The starting design is a 93-residue minibinder that lays two helices against cytosine deaminase. It covers an alanine-rich stretch of target helix and reaches the charged side chains beside it.

Target sequence: MDQEQARAWLATAVAEARAGHAEGGIPIGAALYGPDGGLLGRGRNRRVQDDDPSAHAETAAFRAAGRQRSYRGTTMVTTLSPCWYCSGLVRQFGISRVVIGEAVTFRGGHDWLAGHGVEIVLLEDPECVELMRSFIENDPALWNEDIGE

Starting design: NDDDEFTPEGRKKKRKRRYRRRAIRNFKAIGKVQAELKDDIAELKALIKEAKETGSEEVKEKARFMKVKVAIDKDAIGILANDLARNVRLAAQ

Co-folded model of the target and the binder:
């Protein structure tokens, strides 16, 4: 995958993260792209907004895409390394690629996914890192709650 | 009674309260992102001026990244505005 394209798609997820953060939520965003490069769905973490710990950015983007006959050749774009729950979603439905903004503030299941044939594009985007660092510094208790700590 | 979540009327009132709360959250969030967008535009203008004055490639790169950040802020406002409109309509039904 071209890194310029990956960064353009990451910007879609970052906009979701910013919208969510402005709502008082955790600044994690995601988007799902089809094999042809079309945006199928986008979303953000809604743990705070919907009072729902299971409402992750990746699941929101997946749901927003609606029912797809196949997820082969699709790309999940996320501002933060997907947790084990969302990594399971990627594998269960055969999503072919994950583009990750950063894995500095949290490292989830993308190594496991890579070991099972999922293409991993880790961009190490400084803006994604700063979003999460700033959030964690300002609300460590909320972050610990989201990661089971 | 009408507030009982096991009646159609009670379930409808619960849904309306949820959509109203979401709309208020969207409205407040728009204000926050608009403030960020204003700051980002001001910083972009300063970077463009500095790039012209110095010719610095580092400053030109910072301006390019700030242009992306401005576009992201605008996209976020659009997302929130669409959510606000939808939640207001649903709260009114």
């Amino acid at each position: 995958m071209d890194q310029e394209q990956a960064r353009a798609w990451l910007a879609t997820a970052v906009a979701e993260a910013r919208a969510g953060h402005a709502e008082g939520g955790i600044p994690i965003g995601a988007a799902l792209y089809g094999p042809d490069g079309g945006l199928l769905g986008r979303g953000r973490n809604r743990r705070v907004q919907d009072d729902d710990p299971s409402a992750h950015a990746e699941t929101a983007a997946f749901r927003a895409a609606g029912r797809q006959r196949s997820y082969r050749g699709t790309t999940m774009v996320t501002t933060l390394s997907p947790c084990w729950y969302c990594s399971g979603l990627v594998r269960q439905f055969g999503i072919s690629r994950v583009v990750i903004g950063e894995a500095v503030t949290f490292r989830g299941g993308h190594d496991w996914l890579a070991g099972h044939g999922v293409e991993i594009v880790l961009l190490e985007d400084p803006e994604c890192v700063e979003l999460m660092r700033s959030f964690i510094e300002n609300d460590p208790a909320l972050w610990n709650e989201d990661i089971g700590e | 009674n009408d507030d009982d979540e096991f009646t159609p009327e009670g379930r409808k009132k619960k849904r309306k309260r949820r959509y109203r709360r979401r709309a208020i959250r969207n409205f407040k969030a728009i204000g926050k992102v608009q403030a960020e967008l204003k700051d980002d535009i001001a910083e972009l203008k300063a970077l463009i001026k500095e790039a012209k004055e110095t010719g610095s490639e580092e400053v030109k790169e910072k301006a390019r990244f700030m242009k992306v950040k401005v576009a992201i802020d605008k996209d976020a406002i659009g997302i929130l505005a669409n959510d606000l409109a939808r939640n207001v309509r649903l709260a009114a039904q």

All structures and outcomes here are computed rather than measured, with the effect of each change inferred from a predicted interface. Edits always refer to the binder.

## Design 1

R22E and D83R reverse the charges that pair with target D50 and R44. K32F replaces a lysine against target A22, and L80K a leucine against target A19 and E23. With these edits, the binder is predicted to rank far below the starting design. No reliable pose emerges, perhaps because lysine suits the alanine surface poorly and the new arginine repels target R44.

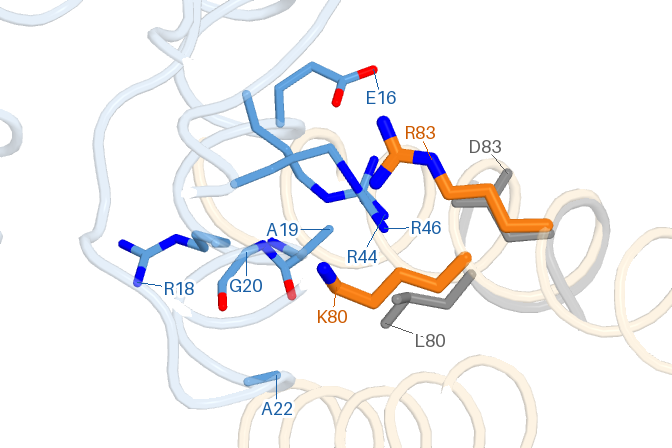
L80K and D83R on the earlier pose near target A19 and R44, with old side chains gray, new ones orange and target residues blue. Here and below, any dashes link polar atoms that lie close in one sampled model; a bond that most other predictions lack is treated as absent in the text.

## Design 2

I72A shrinks the side chain covering target A11, V14, A15 and R18, and I79V the one covering target A15, E16 and R42. L80K and D83N change the partners of target A19 and R44. This variant's predicted affinity is far lower than the starting design's. Its placement is uncertain, plausibly because so much nonpolar contact is removed at once.

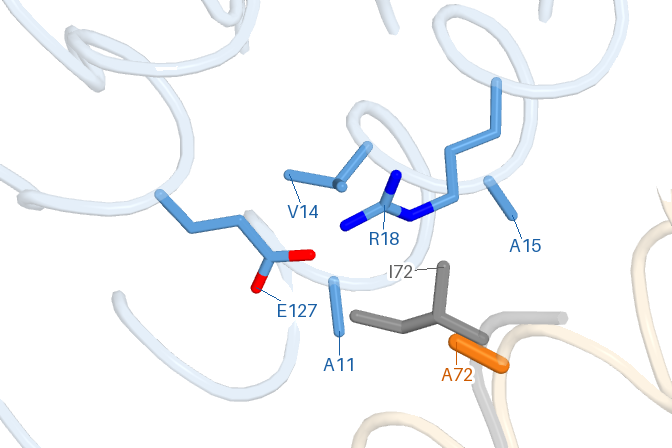
I72A on the earlier pose, near target A11, V14, A15 and R18.

## Design 3

R22H replaces the arginine paired with target D50, and A29Y puts a ring where alanine meets target A22 and E23. The pair appears to impair modelled binding severely. No dependable pose is found, and tyrosine may simply be too large where the helices approach closely.

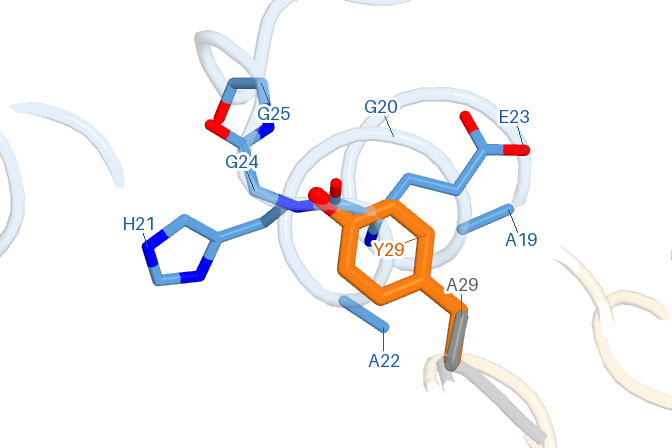
A29Y on the earlier pose, beside target A22 and E23.

## Design 4

A29E adds an acid beside target A22 and E23, while D73N neutralizes the partner of target R18. If we introduce both, we can expect much looser binding. The binder has no clear placement. Repulsion from target E23 and loss of the salt bridge could each contribute.

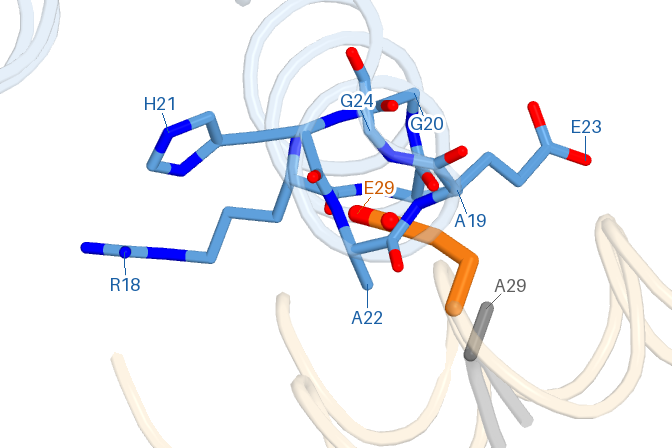
A29E on the earlier pose, near target A22 and E23.

## Design 5

N26V replaces an amide hydrogen-bonded to target E23. K32Y changes the contact with target A22, and A76S and L80Y alter the cover over target A19. These edits badly compromise predicted affinity. The binder sits differently: Y32 and S76 hydrogen-bond to target R44 and R42, Y80 lies on target L39, and V26 has no lasting partner. The new contacts apparently cannot replace the original fit.

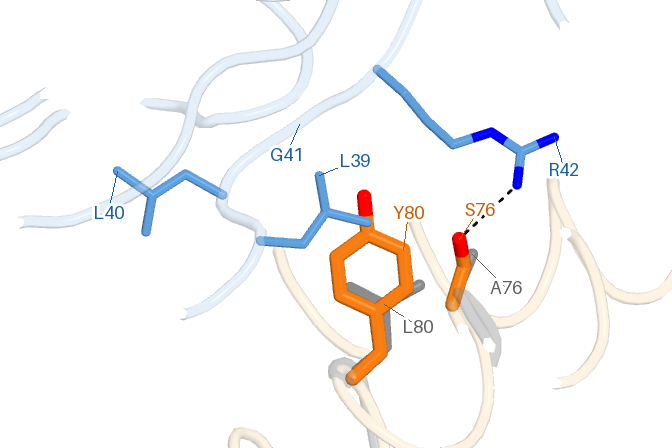
L80Y and A76S near target L39 and R42, with the old binder laid onto the new pose.

## Design 6

R25N shortens an arginine that touches target Q49 and hydrogen-bonds to the backbone of target E23. A76F, I79P and D83Y replace residues meeting target A19, A15 and R44, respectively. Together they make the binder a far worse predicted partner. No trustworthy pose results. Proline, which lacks the backbone hydrogen a helix needs, is one plausible cause among several.

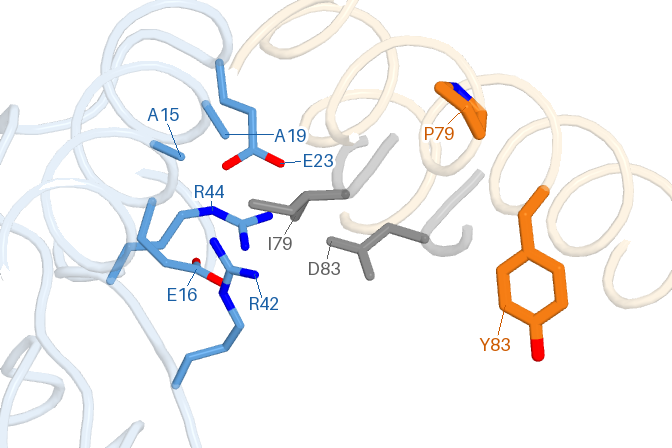
D83Y and I79P on the earlier pose, near target A15, R42 and R44.

## Design 7

A29L enlarges the alanine against target A22 and E23, and D83N removes the charge paired with target R44. With both, the binder is expected to rank far below the starting design. Its position is unresolved. Even a nonpolar side chain may crowd position 29, though the missing charge could matter as much.

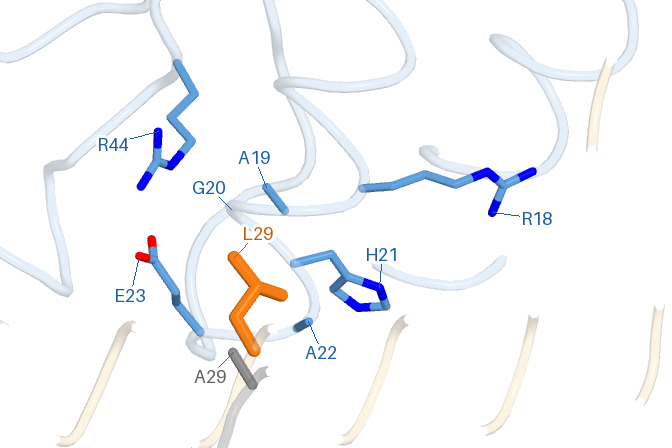
A29L on the earlier pose, beside target A22 and E23.

## Design 8

N26R replaces a hydrogen-bond partner of target E23, and K69R changes the lysine against target R18. F6H and V68S alter residues with no regular target contact. Computed affinity is far lower than for the starting design. No convincing pose forms, so crowding by the larger arginines is only a guess.

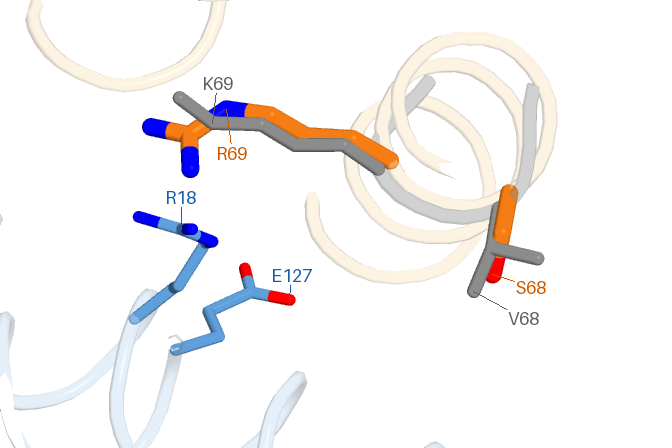
K69R and V68S on the earlier pose, near target R18 and E127.

## Design 9

L44F in the first helix and F65M in the second change nonpolar residues that make no sustained contact with the target. The pair appears to improve predicted binding. This becomes the best design so far, and both edits carry forward. Neither new residue engages the target, so their contacts do not explain the gain. They may adjust how the binder's own helices fit together.

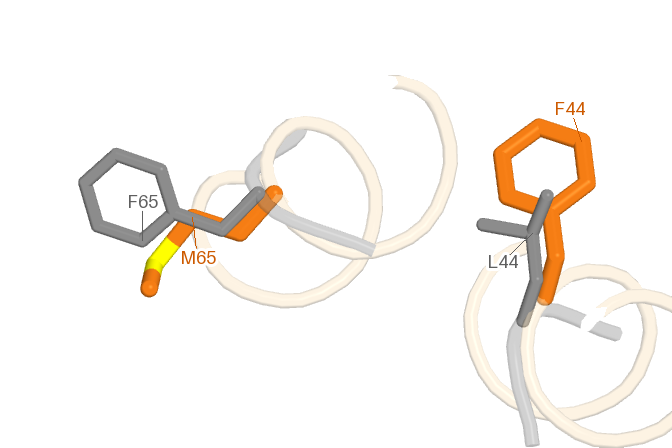
F65M and L44F, with no target residue close enough to draw.

## Design 10

K69R keeps a positive charge near target R18. D75T replaces an aspartate that rests on target A15 and pairs with target R42. If we make both edits, we can expect far looser binding than with the best design so far. Binder R69 and T75 now meet target E137 and V104, while binder R25, K32 and A76 lose contacts with the original helix. This suggests a binder displaced from its site.

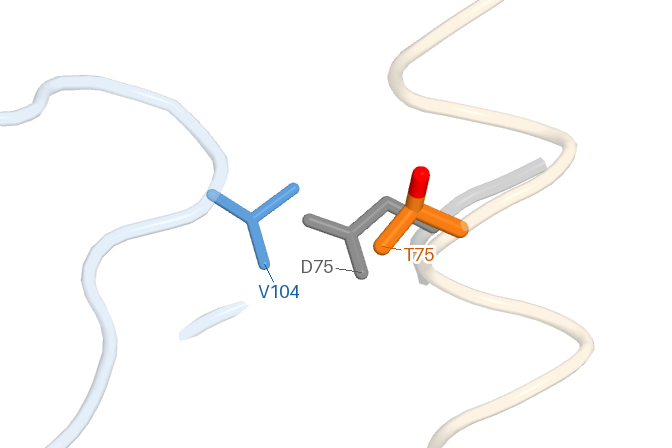
D75T near target V104, with the old binder laid onto the new pose.

## Design 11

R25K and N26G change the residues hydrogen-bonded to target E23. I72V trims the contact with target A11, V14 and A15, and L80K puts a charge over target A19. The edits sharply reduce predicted affinity. No pose can be assigned with confidence, possibly because both helices lose their fit together.

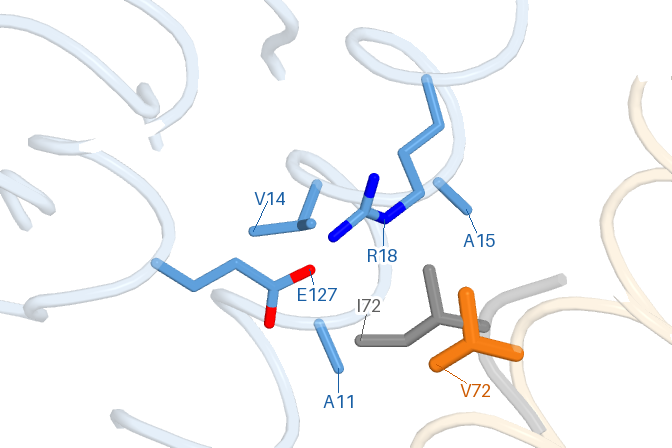
I72V on the earlier pose, near target A11, V14 and A15.

## Design 12

I79K puts lysine where isoleucine covers target A15, E16 and R42, and L80V shortens the leucine on target A19 and E23. In the prediction, these make the design bind far worse. The pose changes, with V80 on target E23 and K79 against target R46 and near target R44. A positive side chain probably suits this arginine-lined area poorly.

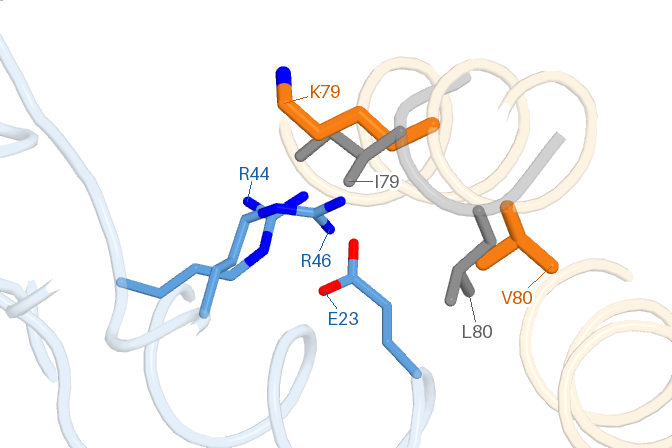
I79K and L80V near target E23, R44 and R46, with the old binder laid onto the new pose.

## Design 13

R22M removes the charge paired with target D50, and A76M lengthens the alanine on target A15 and A19. With these edits, the binder is predicted to rank below the best design so far. M22 touches target E23 and Q49, and M76 extends to target R18. However, binder R25 stops resting on target E23 and Q49, and binder K32 loses its hydrogen bond to the backbone of target A22. The methionines may gain contact at their neighbors' expense.

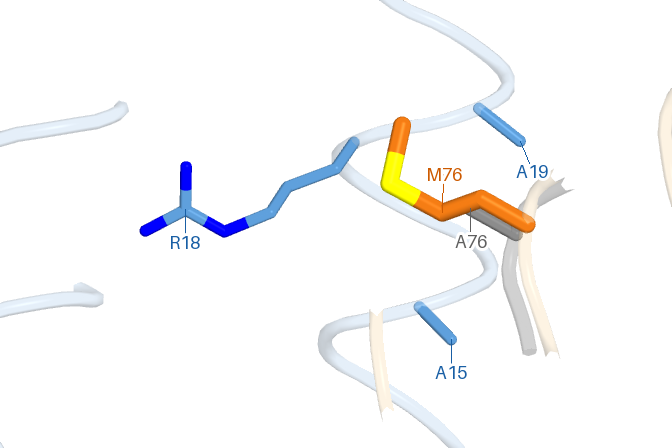
A76M beside target A15, R18 and A19.

## Design 14

R22E reverses the charge near target R46 and D50, and N26S shortens a partner of target E23. D75N neutralizes the partner of target R42, and L80M changes the leucine on target A19 and E23. Predicted affinity seems about the same as for the best design so far, and the edits are not kept.

E22 pairs with target R46 but lies near target D50, so it still meets both attraction and repulsion. M80 covers target A19 and A22, while S26 and N75 only graze the target. Binder R25 shifts its hydrogen bond from the backbone of target E23 to that of Q49, binder V33 gains target R18, and binder K32 leaves target A22. Gains and losses plausibly cancel.

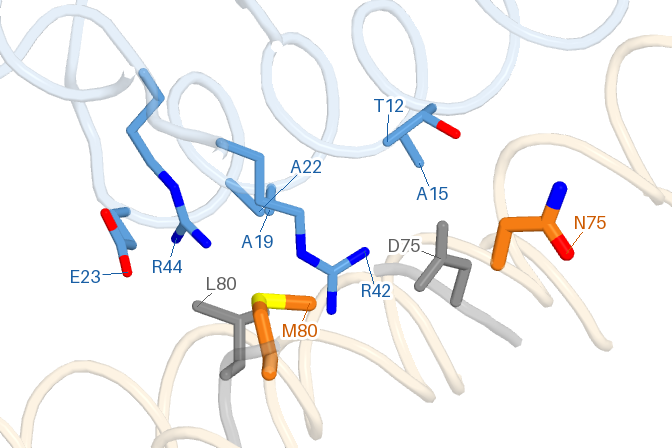
L80M and D75N near target A15, A19, A22 and R42.

## Design 15

R22D puts a short acid in place of the arginine near target R46 and D50. R18K, M66A and V88T change binder residues with no consistent target contact. The combination appears to improve computed binding, and all four edits carry forward in the new best design so far.

Binder K18 now forms the salt bridge to target D50, though it lies near target R46. D22 sits near the like charge of target D50, and binder K32 loses its hydrogen bond to the target backbone. Position 18 may offer a better approach to target D50, but these mixed contacts do not clearly explain the gain.

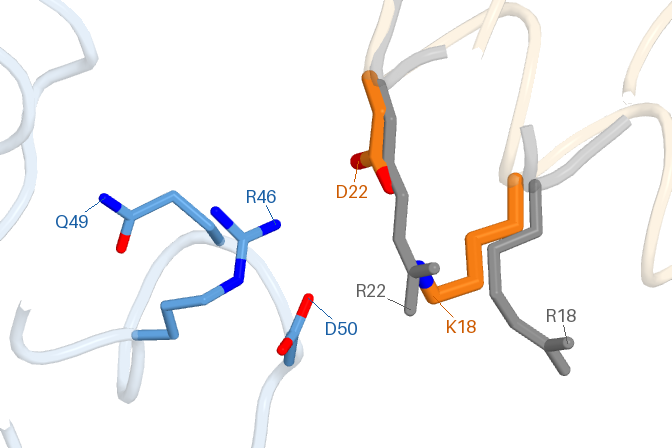
R22D and R18K near target R46, Q49 and D50.

## Design 16

K28A and K52A remove lysines from the first helix, neither in lasting contact with the target. If we introduce them, we can expect binding to hold roughly steady. The alanines also stay clear of the target, which probably explains the outcome. The edits are not kept.

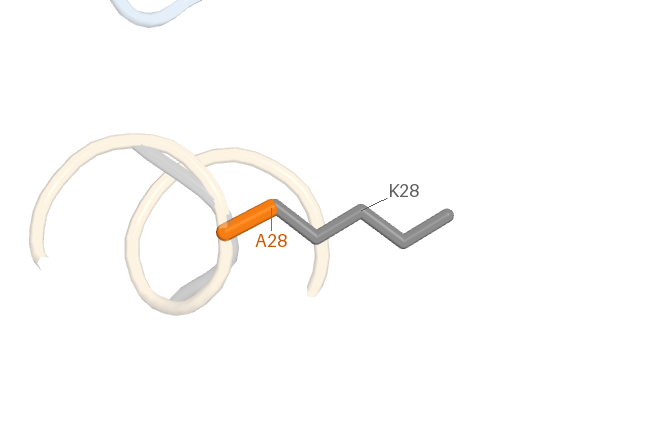
K28A, with no target residue close enough to draw.

## Design 17

A29K lengthens the alanine against target A22 and E23, and L80I reshapes the side chain on target A19 and E23. The edits severely compromise predicted affinity, leaving no reliable pose. Lysine could in principle pair with target E23, but tyrosine, glutamate and leucine here accompany the same result. Size is the likely common problem, although position 29 is never edited alone.

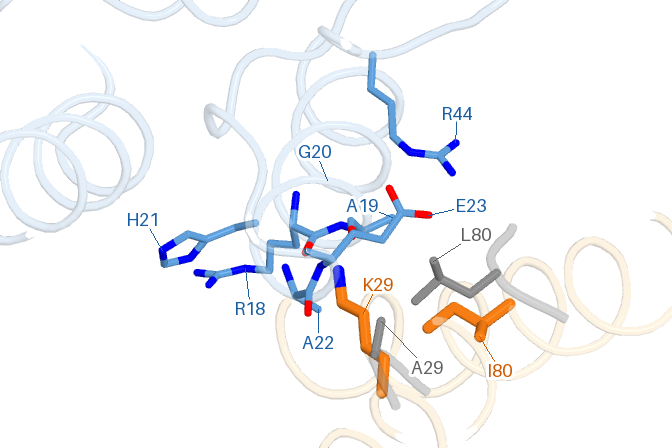
A29K and L80I on the earlier pose, near target A19, A22 and E23.

## Design 18

K18R changes the partner of target D50, and V33T a valine that just brushes target A22. A76L and L80F enlarge the residues over target A19. Together they are predicted to make binding far worse than in the best design so far.

L76 covers target A15, R18 and A19, and F80 covers target A19 and A22. Binder R18 hydrogen-bonds to the backbone of target Q49 in place of the salt bridge. Binder R25 loses its contact with target Q49, and binder N26 its hydrogen bond to target E23. Added bulk on the second helix may disturb the seating of the first.

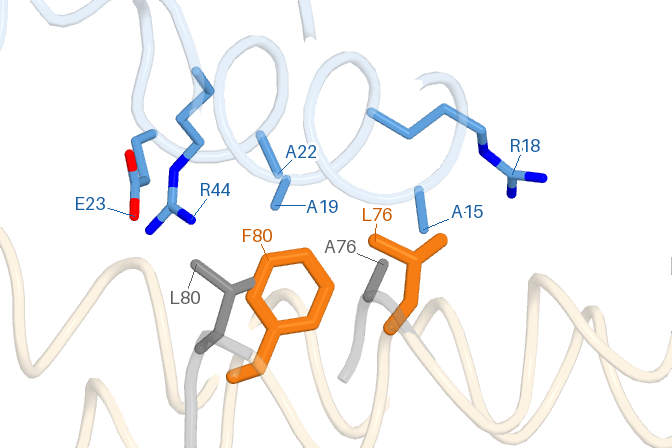
A76L and L80F near target A15, R18, A19 and A22.

## What the predictions favor

Design 15 is the best overall, with far better predicted binding than the start and a confidently modelled interface. It carries R18K, R22D, L44F, F65M, M66A and V88T.

Final design: NDDDEFTPEGRKKKRKRKYRRDAIRNFKAIGKVQAELKDDIAEFKALIKEAKETGSEEVKEKARMAKVKVAIDKDAIGILANDLARNTRLAAQ

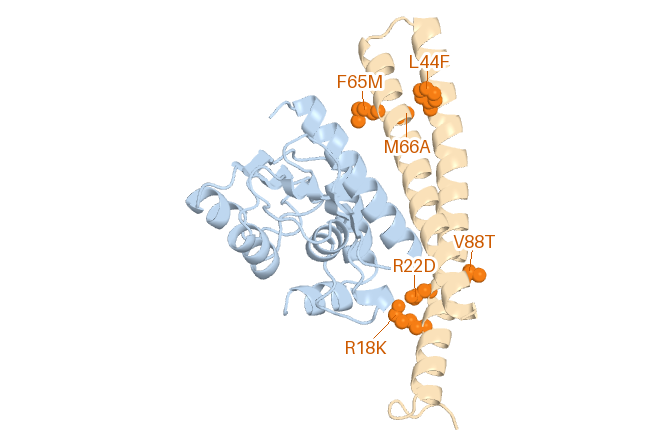
The final complex, with the target pale blue, the binder pale orange and side chains that differ from the start as orange spheres.

The predictions favor a close, largely nonpolar fit along the target helix from A11 to E23. Binder A29 and A76 stay small where the helices meet, while binder I72, I79 and L80 cover the target's alanines. Methionine at position 80 is tolerated in one combination.

Around that core, binder R25 and N26 hydrogen-bond to target E23, binder D75 and D83 pair with target R42 and R44, and binder K18 pairs with target D50. This rim seems more adaptable: position 22 can carry either charge, and N26S and D75N occur together in a design that holds level. Edits away from the interface can also help, as L44F and F65M do jointly.

Because the edits come in groups, each preference remains an inference. On that footing, the predictions favor avoiding bulk at binder positions 29 and 76, shorter side chains at 72, lysine at 79 or 80, proline within the contact helix, and loss of the acid at 83.